# Mutating a minibinder against a coenzyme A pyrophosphatase

Our starting design is a 64-residue minibinder that lays one strand alongside a strand of its target and rests two helices on the neighbouring surface. The target sequence comes from a Chloroflexota coenzyme A pyrophosphatase.

Target: MPYGRPTGVVGEGANGPRLGGVLLLLYCVEEELHLVLTRRPDYDGVHSGQVSFPGGRHEPPEALTTTALRETWEEIGIPASEIELLGELTPLYVIPSNFEVHPFVGHYIGTGRPRFSPDVREVAAILEVPLRLLLDPTTRVEELMELRGGLRLRVPCFRVGEHAVWGATAMMLSEFLERLRYVRYVEEHPFI

Starting binder: MKARFEYQGFSFALIYEEETGEYELFFLDSNGNYDSSQLSLYSEDELLKIAEAGKKAIKRKYNN

Co-folded model of the target and the binder:
């Protein structure tokens, strides 16, 4: 069960959740592990300006791993042949859209830094984030979001430079970092 | 002022801040604890609809 489902129901049968796949792509720069995030262009809408992993909607009959890899190539230009899949995180159910996101973890196996080639219609910016930044507890903050009509809400975020990473992306990052500490992956790469 | 309410099978709380005239919305887990992360999965339009349900709950609780 994706975390974030304390009450309510997931659609089933003809109204079952739509599926998507995202890729947490790891790579090394100067002996320090990084991951890559994308920022959407500033449009009105649910995802306007939001920071997320590369990924997108499942297109049957492909496997969900193929979804994540295909979307990564389409959005930031890194081909599947240069990525080794390492595993997956817990699927996350997105209540308003009846959408289930399957996050996969991969490692860039090409030489040096990946050469990103963003699709400017889908990606306004590439964010290359050192894992050391995400592991720093001062990066985890709570932001006050102001919406129209005098409505406010508080959301937990990772502060990455001038960007606030929140929502499903932040939830998936939290799980990844927790698992990383458990399996001691960070200790195998002297960069913290 | 504060009211708890349900919307489409999920539990929420809405708090009216008299000093600012603003509303703050909270998601409630099955134990009644605030879980602020869940709100970030909703669109602004849906959050506004949830807030309207909360305003009605405040009105019922406080006779307004």
């Amino acid at each position: 069960m994706p975390y974030g489902r304390p009450t309510g129901v997931v659609g089933e049968g003809a109204n079952g959740p739509r599926l998507g796949g995202v890729l947490l792509l790891l790579y090394c720069v100067e002996e320090e592990l990084h991951l890559v995030l994308t920022r959407r262009p500033d449009y009105d809408g649910v995802h306007s300006g939001q920071v997320s992993f590369p990924g997108g909607r499942h297109e049957p009959p492909e496997a969900l791993t193929t979804t994540a890899l295909r979307e990564t190539w389409e959005e930031i230009g890194i081909p599947a042949s240069e990525i080794e899949l390492l595993g997956e995180l817990t699927p996350l159910y997105v209540i308003p859209s009846n959408f289930e996101v399957h996050p996969f973890v991969g490692h860039y196996i090409g030489t040096g830094r990946p050469r990103f080639s963003p699709d400017v219609r889908e990606v306004a910016a590439i964010l290359e984030v050192p894992l050391r930044l995400l592991l720093d507890p001062t990066t985890r903050v709570e932001e006050l979001m102001e919406l129209r009509g005098g409505l406010r809400l508080r959301v937990p975020c990772f502060r990455v430079g001038e960007h606030a990473v929140w929502g499903a992306t932040a939830m998936m990052l939290s799980e990844f970092l927790e698992r990383l500490r458990y399996v001691r992956y960070v200790e195998e790469h002297p960069f913290i | 002022m504060k009211a708890r309410f349900e919307y489409q099978g999920f539990s929420f709380a809405l708090i009216y801040e008299e000093e600012t005239g603003e509303y703050e919305l909270f998601f409630l887990d099955s134990n009644g604890n605030y879980d602020s992360s869940q709100l970030s999965l909703y669109s602004e339009d849906e959050l506004l609809k949830i807030a309207e349900a909360g305003k009605k709950a405040i009105k019922r609780k406080y006779n307004n």

Every structure and outcome here is computed by prediction, and none is measured.

On the binder's third strand, Y23 and L25 pair with the target backbone around G150 and R152, while E22 and E24 form salt bridges with target R152 and R154. The first helix sets S40 against target W166, and L41 against target A168 and M171. The second covers target L147, L151 and L153, and offers E44 and D45 to target R148.

Each trial mutates the best binder so far, which we call the incumbent.

## Trial 1

Q: Rank G to N at position 9, with S to L at position 40, against the incumbent: which binds more strongly?

A: The incumbent is predicted to, and it stays. In the binder, loop residue G9 makes a backbone hydrogen bond to target T7, while S40 touches target W166 and hydrogen-bonds to the backbone of target G167. The variant cannot be placed reliably. Leucine adds bulk and has no hydroxyl, but losing glycine's flexibility could also matter.

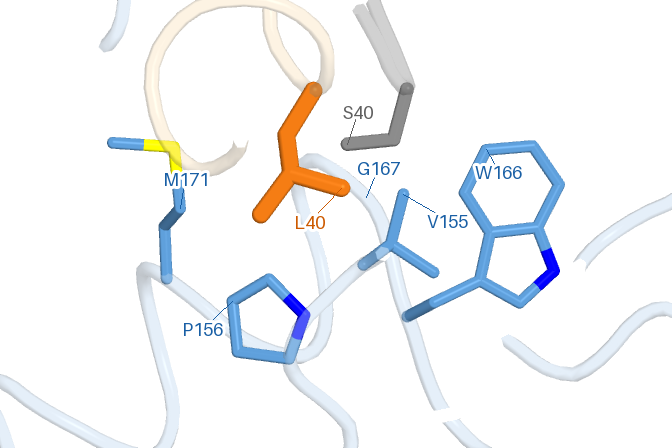
S to L at position 40, with the old side chain gray, the new one orange, and target residues including W166 and G167 blue. In every panel, a dashed line is a polar contact in that particular model; a bond that most other predictions lack is treated as absent in the text.

## Trial 2

Q: Is F to I at position 10, with L to F at position 47, bad news for binding?

A: Yes, the prediction is bad news. F10, on the binder's second strand, lies against target I95, and L47, in its second helix, meets target L147 and L153. No dependable arrangement emerges for the variant. Both mutations stay hydrophobic, which suggests that shape matters at one site or both.

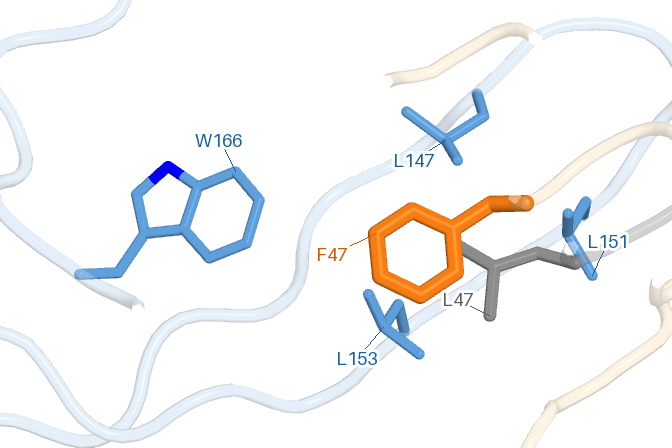
L to F at position 47, near target L147, L151 and L153.

## Trial 3

Q: How does K to E at position 2, with N to Q at position 64, affect recognition of the target?

A: Predicted recognition improves, and both mutations enter the incumbent. Neither position, in the first strand or at the chain's end, keeps steady contact with the target before or after. Elsewhere, binder F27 now reaches target I95, and binder L41 reaches target V94 and P96. The effect may be indirect, and the contacts do not reveal which mutation causes it.

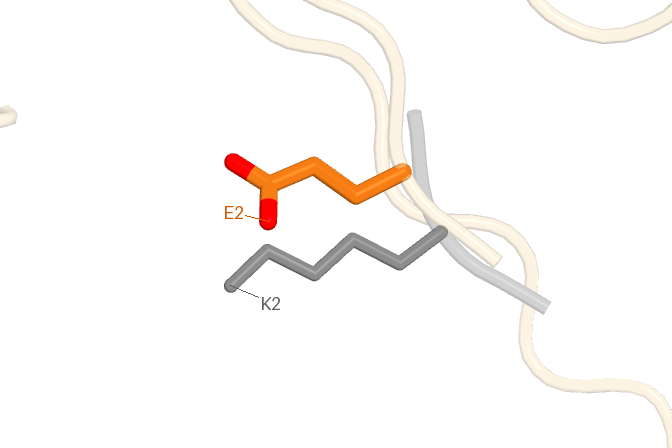
K to E at position 2, with no target residue near enough to draw.

## Trial 4

Q: Is it true that S to I at position 37, with L to D at position 48, leaves binding unaffected?

A: No, predicted binding drops sharply. In the incumbent, first-helix S37 touches target M171 and second-helix L48 leans on target R148. The variant's placement is uncertain. Aspartate might seem a natural partner for arginine, but it gives up a nonpolar surface that can cover the arginine's stem. Isoleucine may also crowd its site, so the blame cannot be divided.

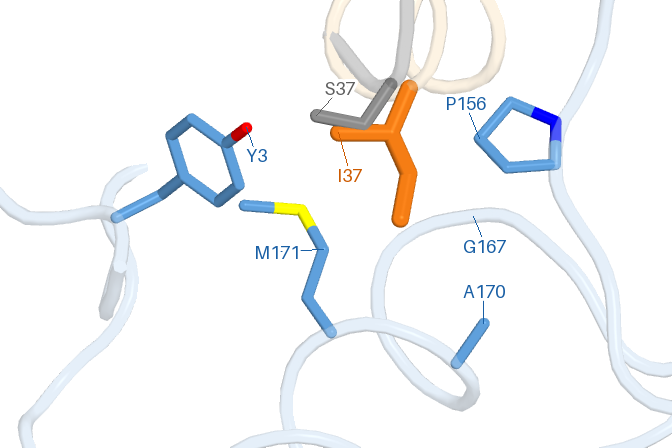
S to I at position 37, near target P156, G167 and M171.

## Trial 5

Q: Which binds more strongly, the incumbent or a variant with L to F at position 48 and A to M at position 51?

A: The incumbent, by prediction. In the binder's second helix, F48 keeps the contact with target R148, and M51 touches target G149 as well as L151. However, binder E44 loses its salt bridge to target R148, and binder L47 leaves target L153. The larger side chains may keep their neighbours from settling.

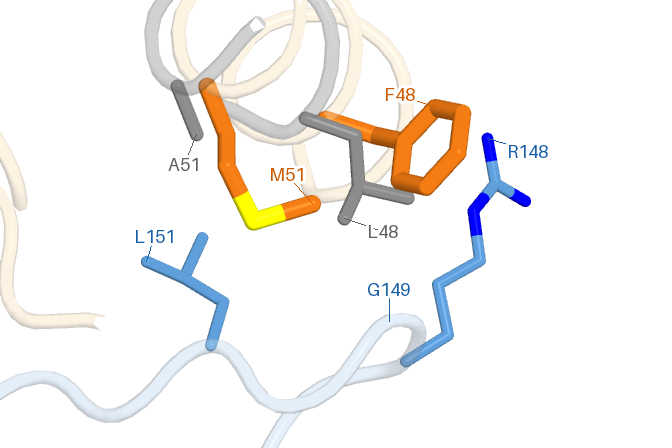
L to F at position 48 and A to M at position 51, beside target R148, G149 and L151.

## Trial 6

Q: May I ask whether E to L at position 22, with S to D at position 36, is bad news for binding?

A: Yes, binding is expected to weaken. Binder L22 still lies against target R152 and adds target G150, but cannot make glutamate's salt bridge. In a binder loop, S36 hydrogen-bonds to the backbone of target R154, whereas D36 sits near the like charge of target E142. Both mutations plausibly worsen the electrostatics.

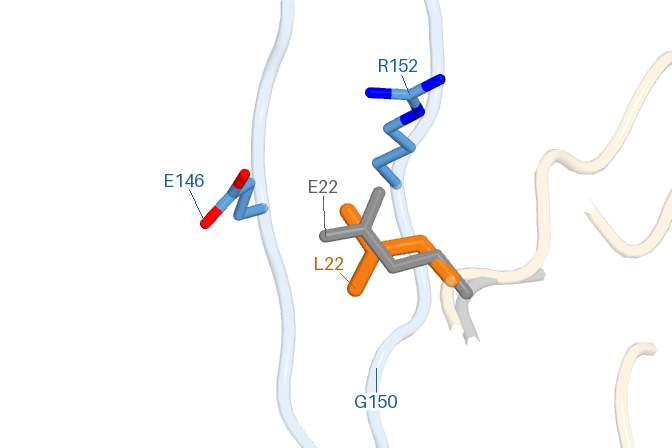
E to L at position 22, near target E146, G150 and R152.

## Trial 7

Q: What happens to recognition with F to S at position 27 and L to M at position 48?

A: Modelled recognition suffers. On the binder's third strand, serine loses the contact that F27 makes with target I95, while binder M48 touches target L151 in addition to R148. The binder shifts, gaining some contacts but drawing its L41 away from target P96, G167 and A168. The missing ring may help hold the incumbent in position.

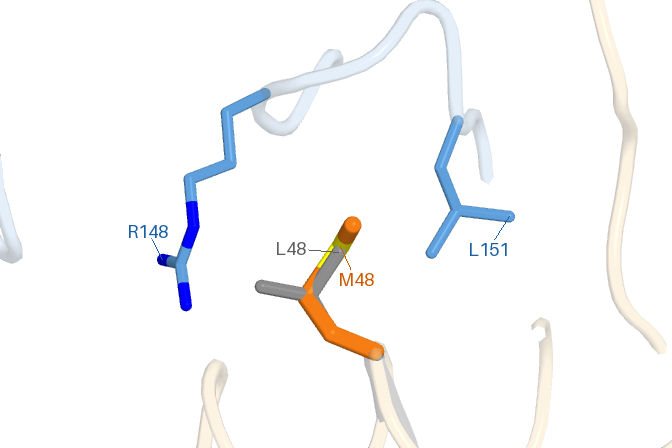
L to M at position 48, beside target R148 and L151, with the old binder laid onto the new pose.

## Trial 8

Q: Would E to W at position 46, with L to F at position 48, leave binding unaffected?

A: No, computed binding drops. In the binder's second helix, E46 only grazes target P96, whereas W46 rests against it. Binder F48 extends from target R148 to L147 and L151. These added contacts do not explain the decline, and they warn us against judging by contact alone.

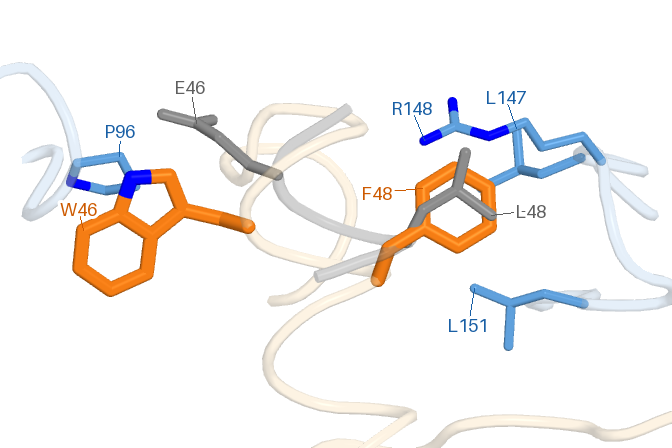
E to W at position 46 and L to F at position 48, with target P96, L147, R148 and L151.

## Trial 9

Q: Rank I to E at position 15, with L to E at position 41, against the incumbent: which binds more strongly?

A: The variant is predicted to be far stronger, and becomes the incumbent. Position 15, on the second strand, has no steady target contact either way. In the first helix, E41 keeps leucine's contacts with target V94, P96 and G167, gives up target M171, and hydrogen-bonds to the backbone of target A168. Binder S40 also gains target V155.

Target A168 begins a helix, where a free backbone NH can welcome a carboxylate. That makes E41 the likelier cause, although the two mutations are not tested separately.

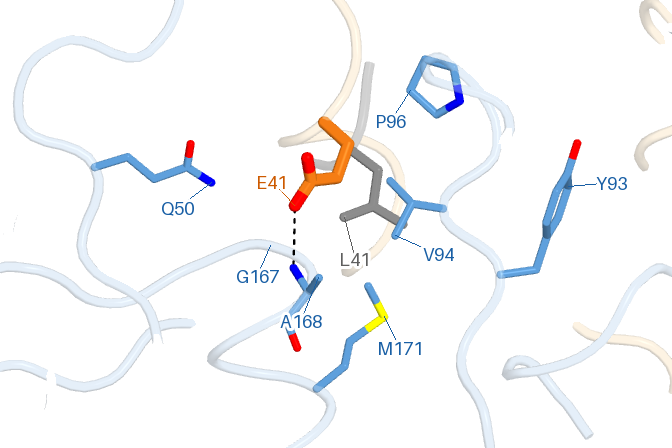
L to E at position 41, among target V94, P96, G167 and A168.

## Trial 10

Q: Is S to F at position 30, with S to I at position 37, bad news for binding?

A: Yes, predicted binding weakens. Binder loop residue S30 just brushes target M1, while F30 meets target G4. Binder I37 reaches beyond target M171 to P156, G167 and A170, but binder E22 loses its packing against target R152. Extra bulk in one place may loosen another.

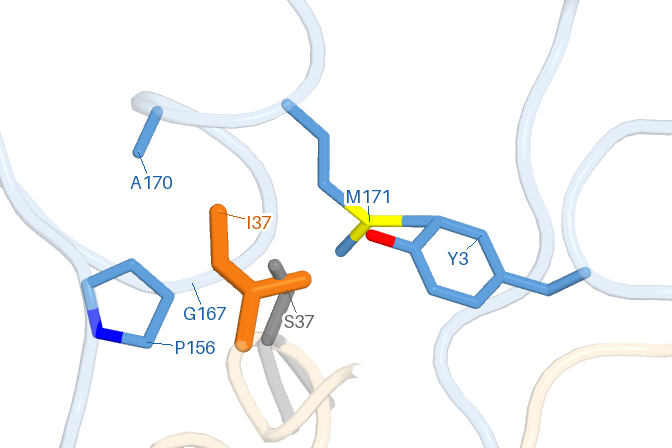
S to I at position 37, among target P156, G167, A170 and M171.

## Trial 11

Q: Can you tell me how Y to L at position 23, with N to L at position 31, affects recognition?

A: Predicted recognition looks essentially the same, so the incumbent stays. Like the tyrosine, binder L23 pairs with the backbone of target G150 and R152 and touches target L151. Loop position 31 has no steady target contact in either form. Strand pairing uses main-chain atoms, which probably explains the tolerance.

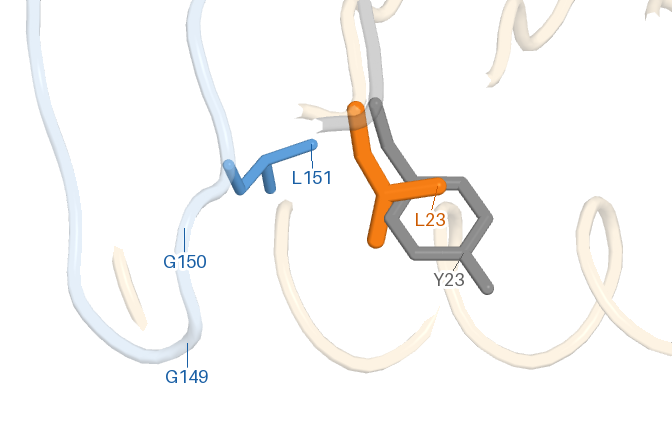
Y to L at position 23, beside target G149, G150 and L151.

## Trial 12

Q: Is it true that F to W at position 27, with E to D at position 41, leaves binding unaffected?

A: No, modelled binding falls steeply. Binder W27 still meets target I95. Binder D41 retains target V94 and P96, and even the hydrogen bond to target A168, but loses target G167. That bond alone, then, is no guarantee. Aspartate, one carbon shorter, may strain to make it, or the larger tryptophan may fit poorly.

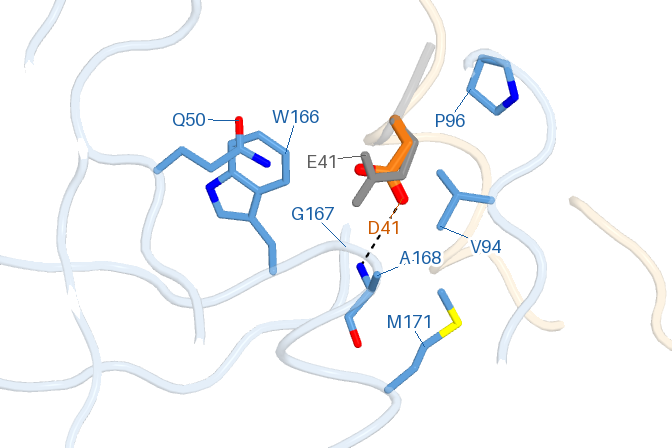
E to D at position 41, among target V94, P96, G167 and A168.

## Trial 13

Q: Which binds more strongly, the incumbent or a variant with S to V at position 37 and Q to N at position 38?

A: The prediction favors the incumbent. Its Q38, in the first helix, hydrogen-bonds to the backbone of target Y93 and I95 and lies against target I95 and M171. The shorter N38 touches target Y3 and I95 but makes neither bond, suggesting that reach matters. Binder V37 keeps target M171 and adds G167, while binder E24 loses a salt bridge to target R152.

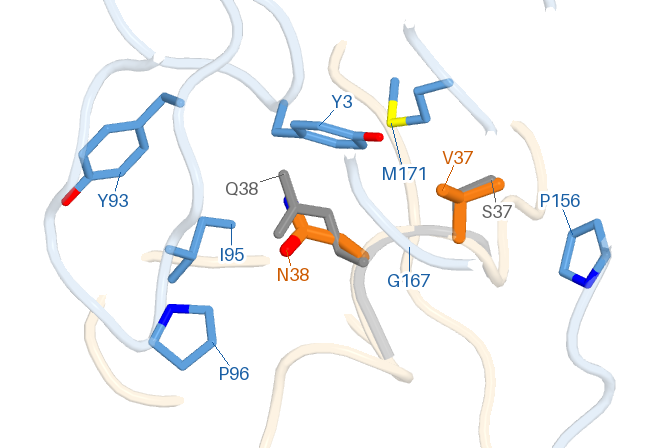
S to V at position 37 and Q to N at position 38, near target Y93, I95, G167 and M171.

## Trial 14

Q: Would Q to D at position 38, with K to L at position 55, be bad news for binding?

A: Yes, very bad news in the prediction. The variant has no trustworthy placement. Binder K55, in the second helix, has no steady target contact to lose, so suspicion falls on position 38. Aspartate lacks glutamine's length and hydrogen-bond donor, which probably serve the bonds to target Y93 and I95. An indirect effect of position 55 remains possible.

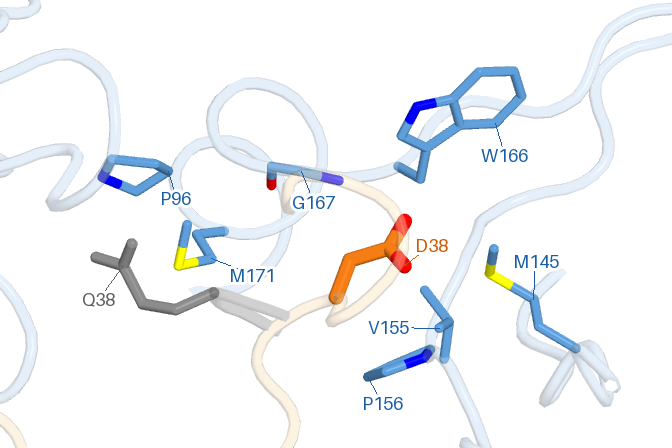
Q to D at position 38, with the variant laid onto the earlier pose and target P96, W166 and M171 among those drawn.

## Trial 15

Q: How does recognition respond to S to V at position 37, with K to Y at position 55?

A: Predicted recognition suffers greatly. Binder V37 adds target Y3, P156 and G167 to serine's contact with M171, and binder Y55 newly skims target G149 and L151. Meanwhile, binder Y23 and L47 lose target L151 and L153 respectively, and binder E22 approaches the like charge of target E146. The additions may disturb the wider fit.

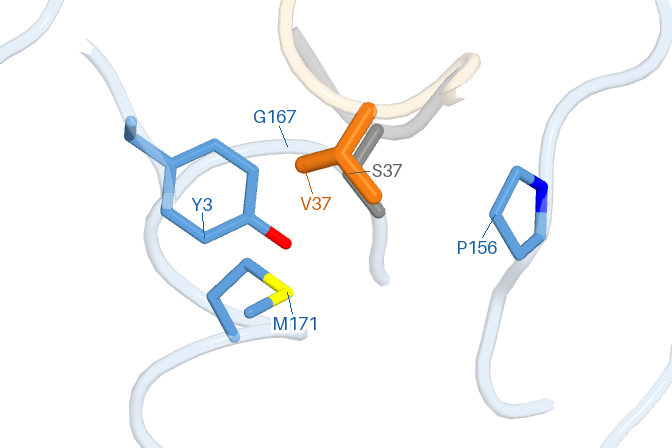
S to V at position 37, among target Y3, P156, G167 and M171.

## Trial 16

Q: Is binding unaffected by E to K at position 2, with Q to D at position 38?

A: No, it is predicted to drop. Binder D38 forms a salt bridge with target R5 but gives up the bonds to target Y93 and I95, and binder E24 loses its bridge to target R152. Position 2, lysine again, still has no steady target contact. The new charge pair seems a poor exchange, though the reversion may contribute.

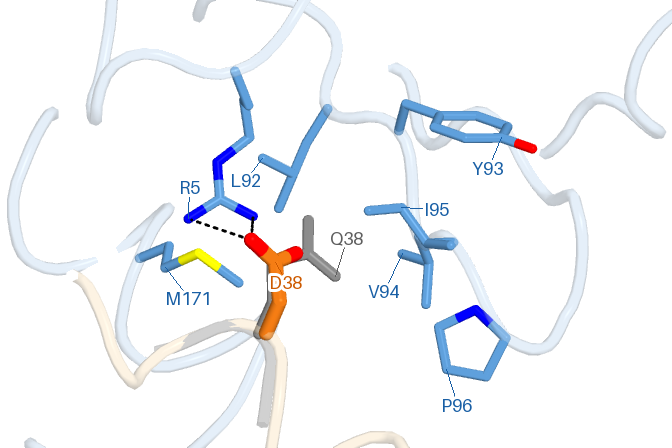
Q to D at position 38, near target R5, Y93 and I95.

## The final design and what the target wants

The best design comes from trial 9 and is predicted to bind far better than the start. It carries K to E at position 2, I to E at position 15, L to E at position 41 and N to Q at position 64.

Final binder: MEARFEYQGFSFALEYEEETGEYELFFLDSNGNYDSSQLSEYSEDELLKIAEAGKKAIKRKYNQ

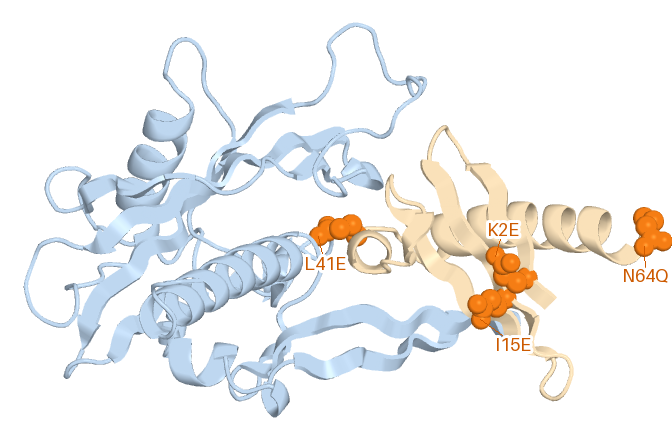
The final complex, with the target pale blue, the binder pale orange and the mutated side chains as orange spheres.

The predictions favor a binder strand that pairs with target G150 and R152 through positions 23 and 25, with glutamates at 22 and 24 facing target R152 and R154. Position 23 accepts tyrosine or leucine. They also favor phenylalanines at 10 and 27 against target I95, leucines at 47 and 48 over the target's leucine patch, and acidic residues at 44 and 45 beside target R148.

In the first helix, the favored side chains are polar: small serines at 37 and 40, with glutamine at 38 and glutamate at 41 reaching to the target backbone.

Because the mutations come in pairs, advice on any one position is an inference. Within that limit, the predictions favor avoiding shorter side chains at 38 and 41, an acid near target E142, and added bulk at 37, 40, 47, 48 or 51, even when it brings new contacts.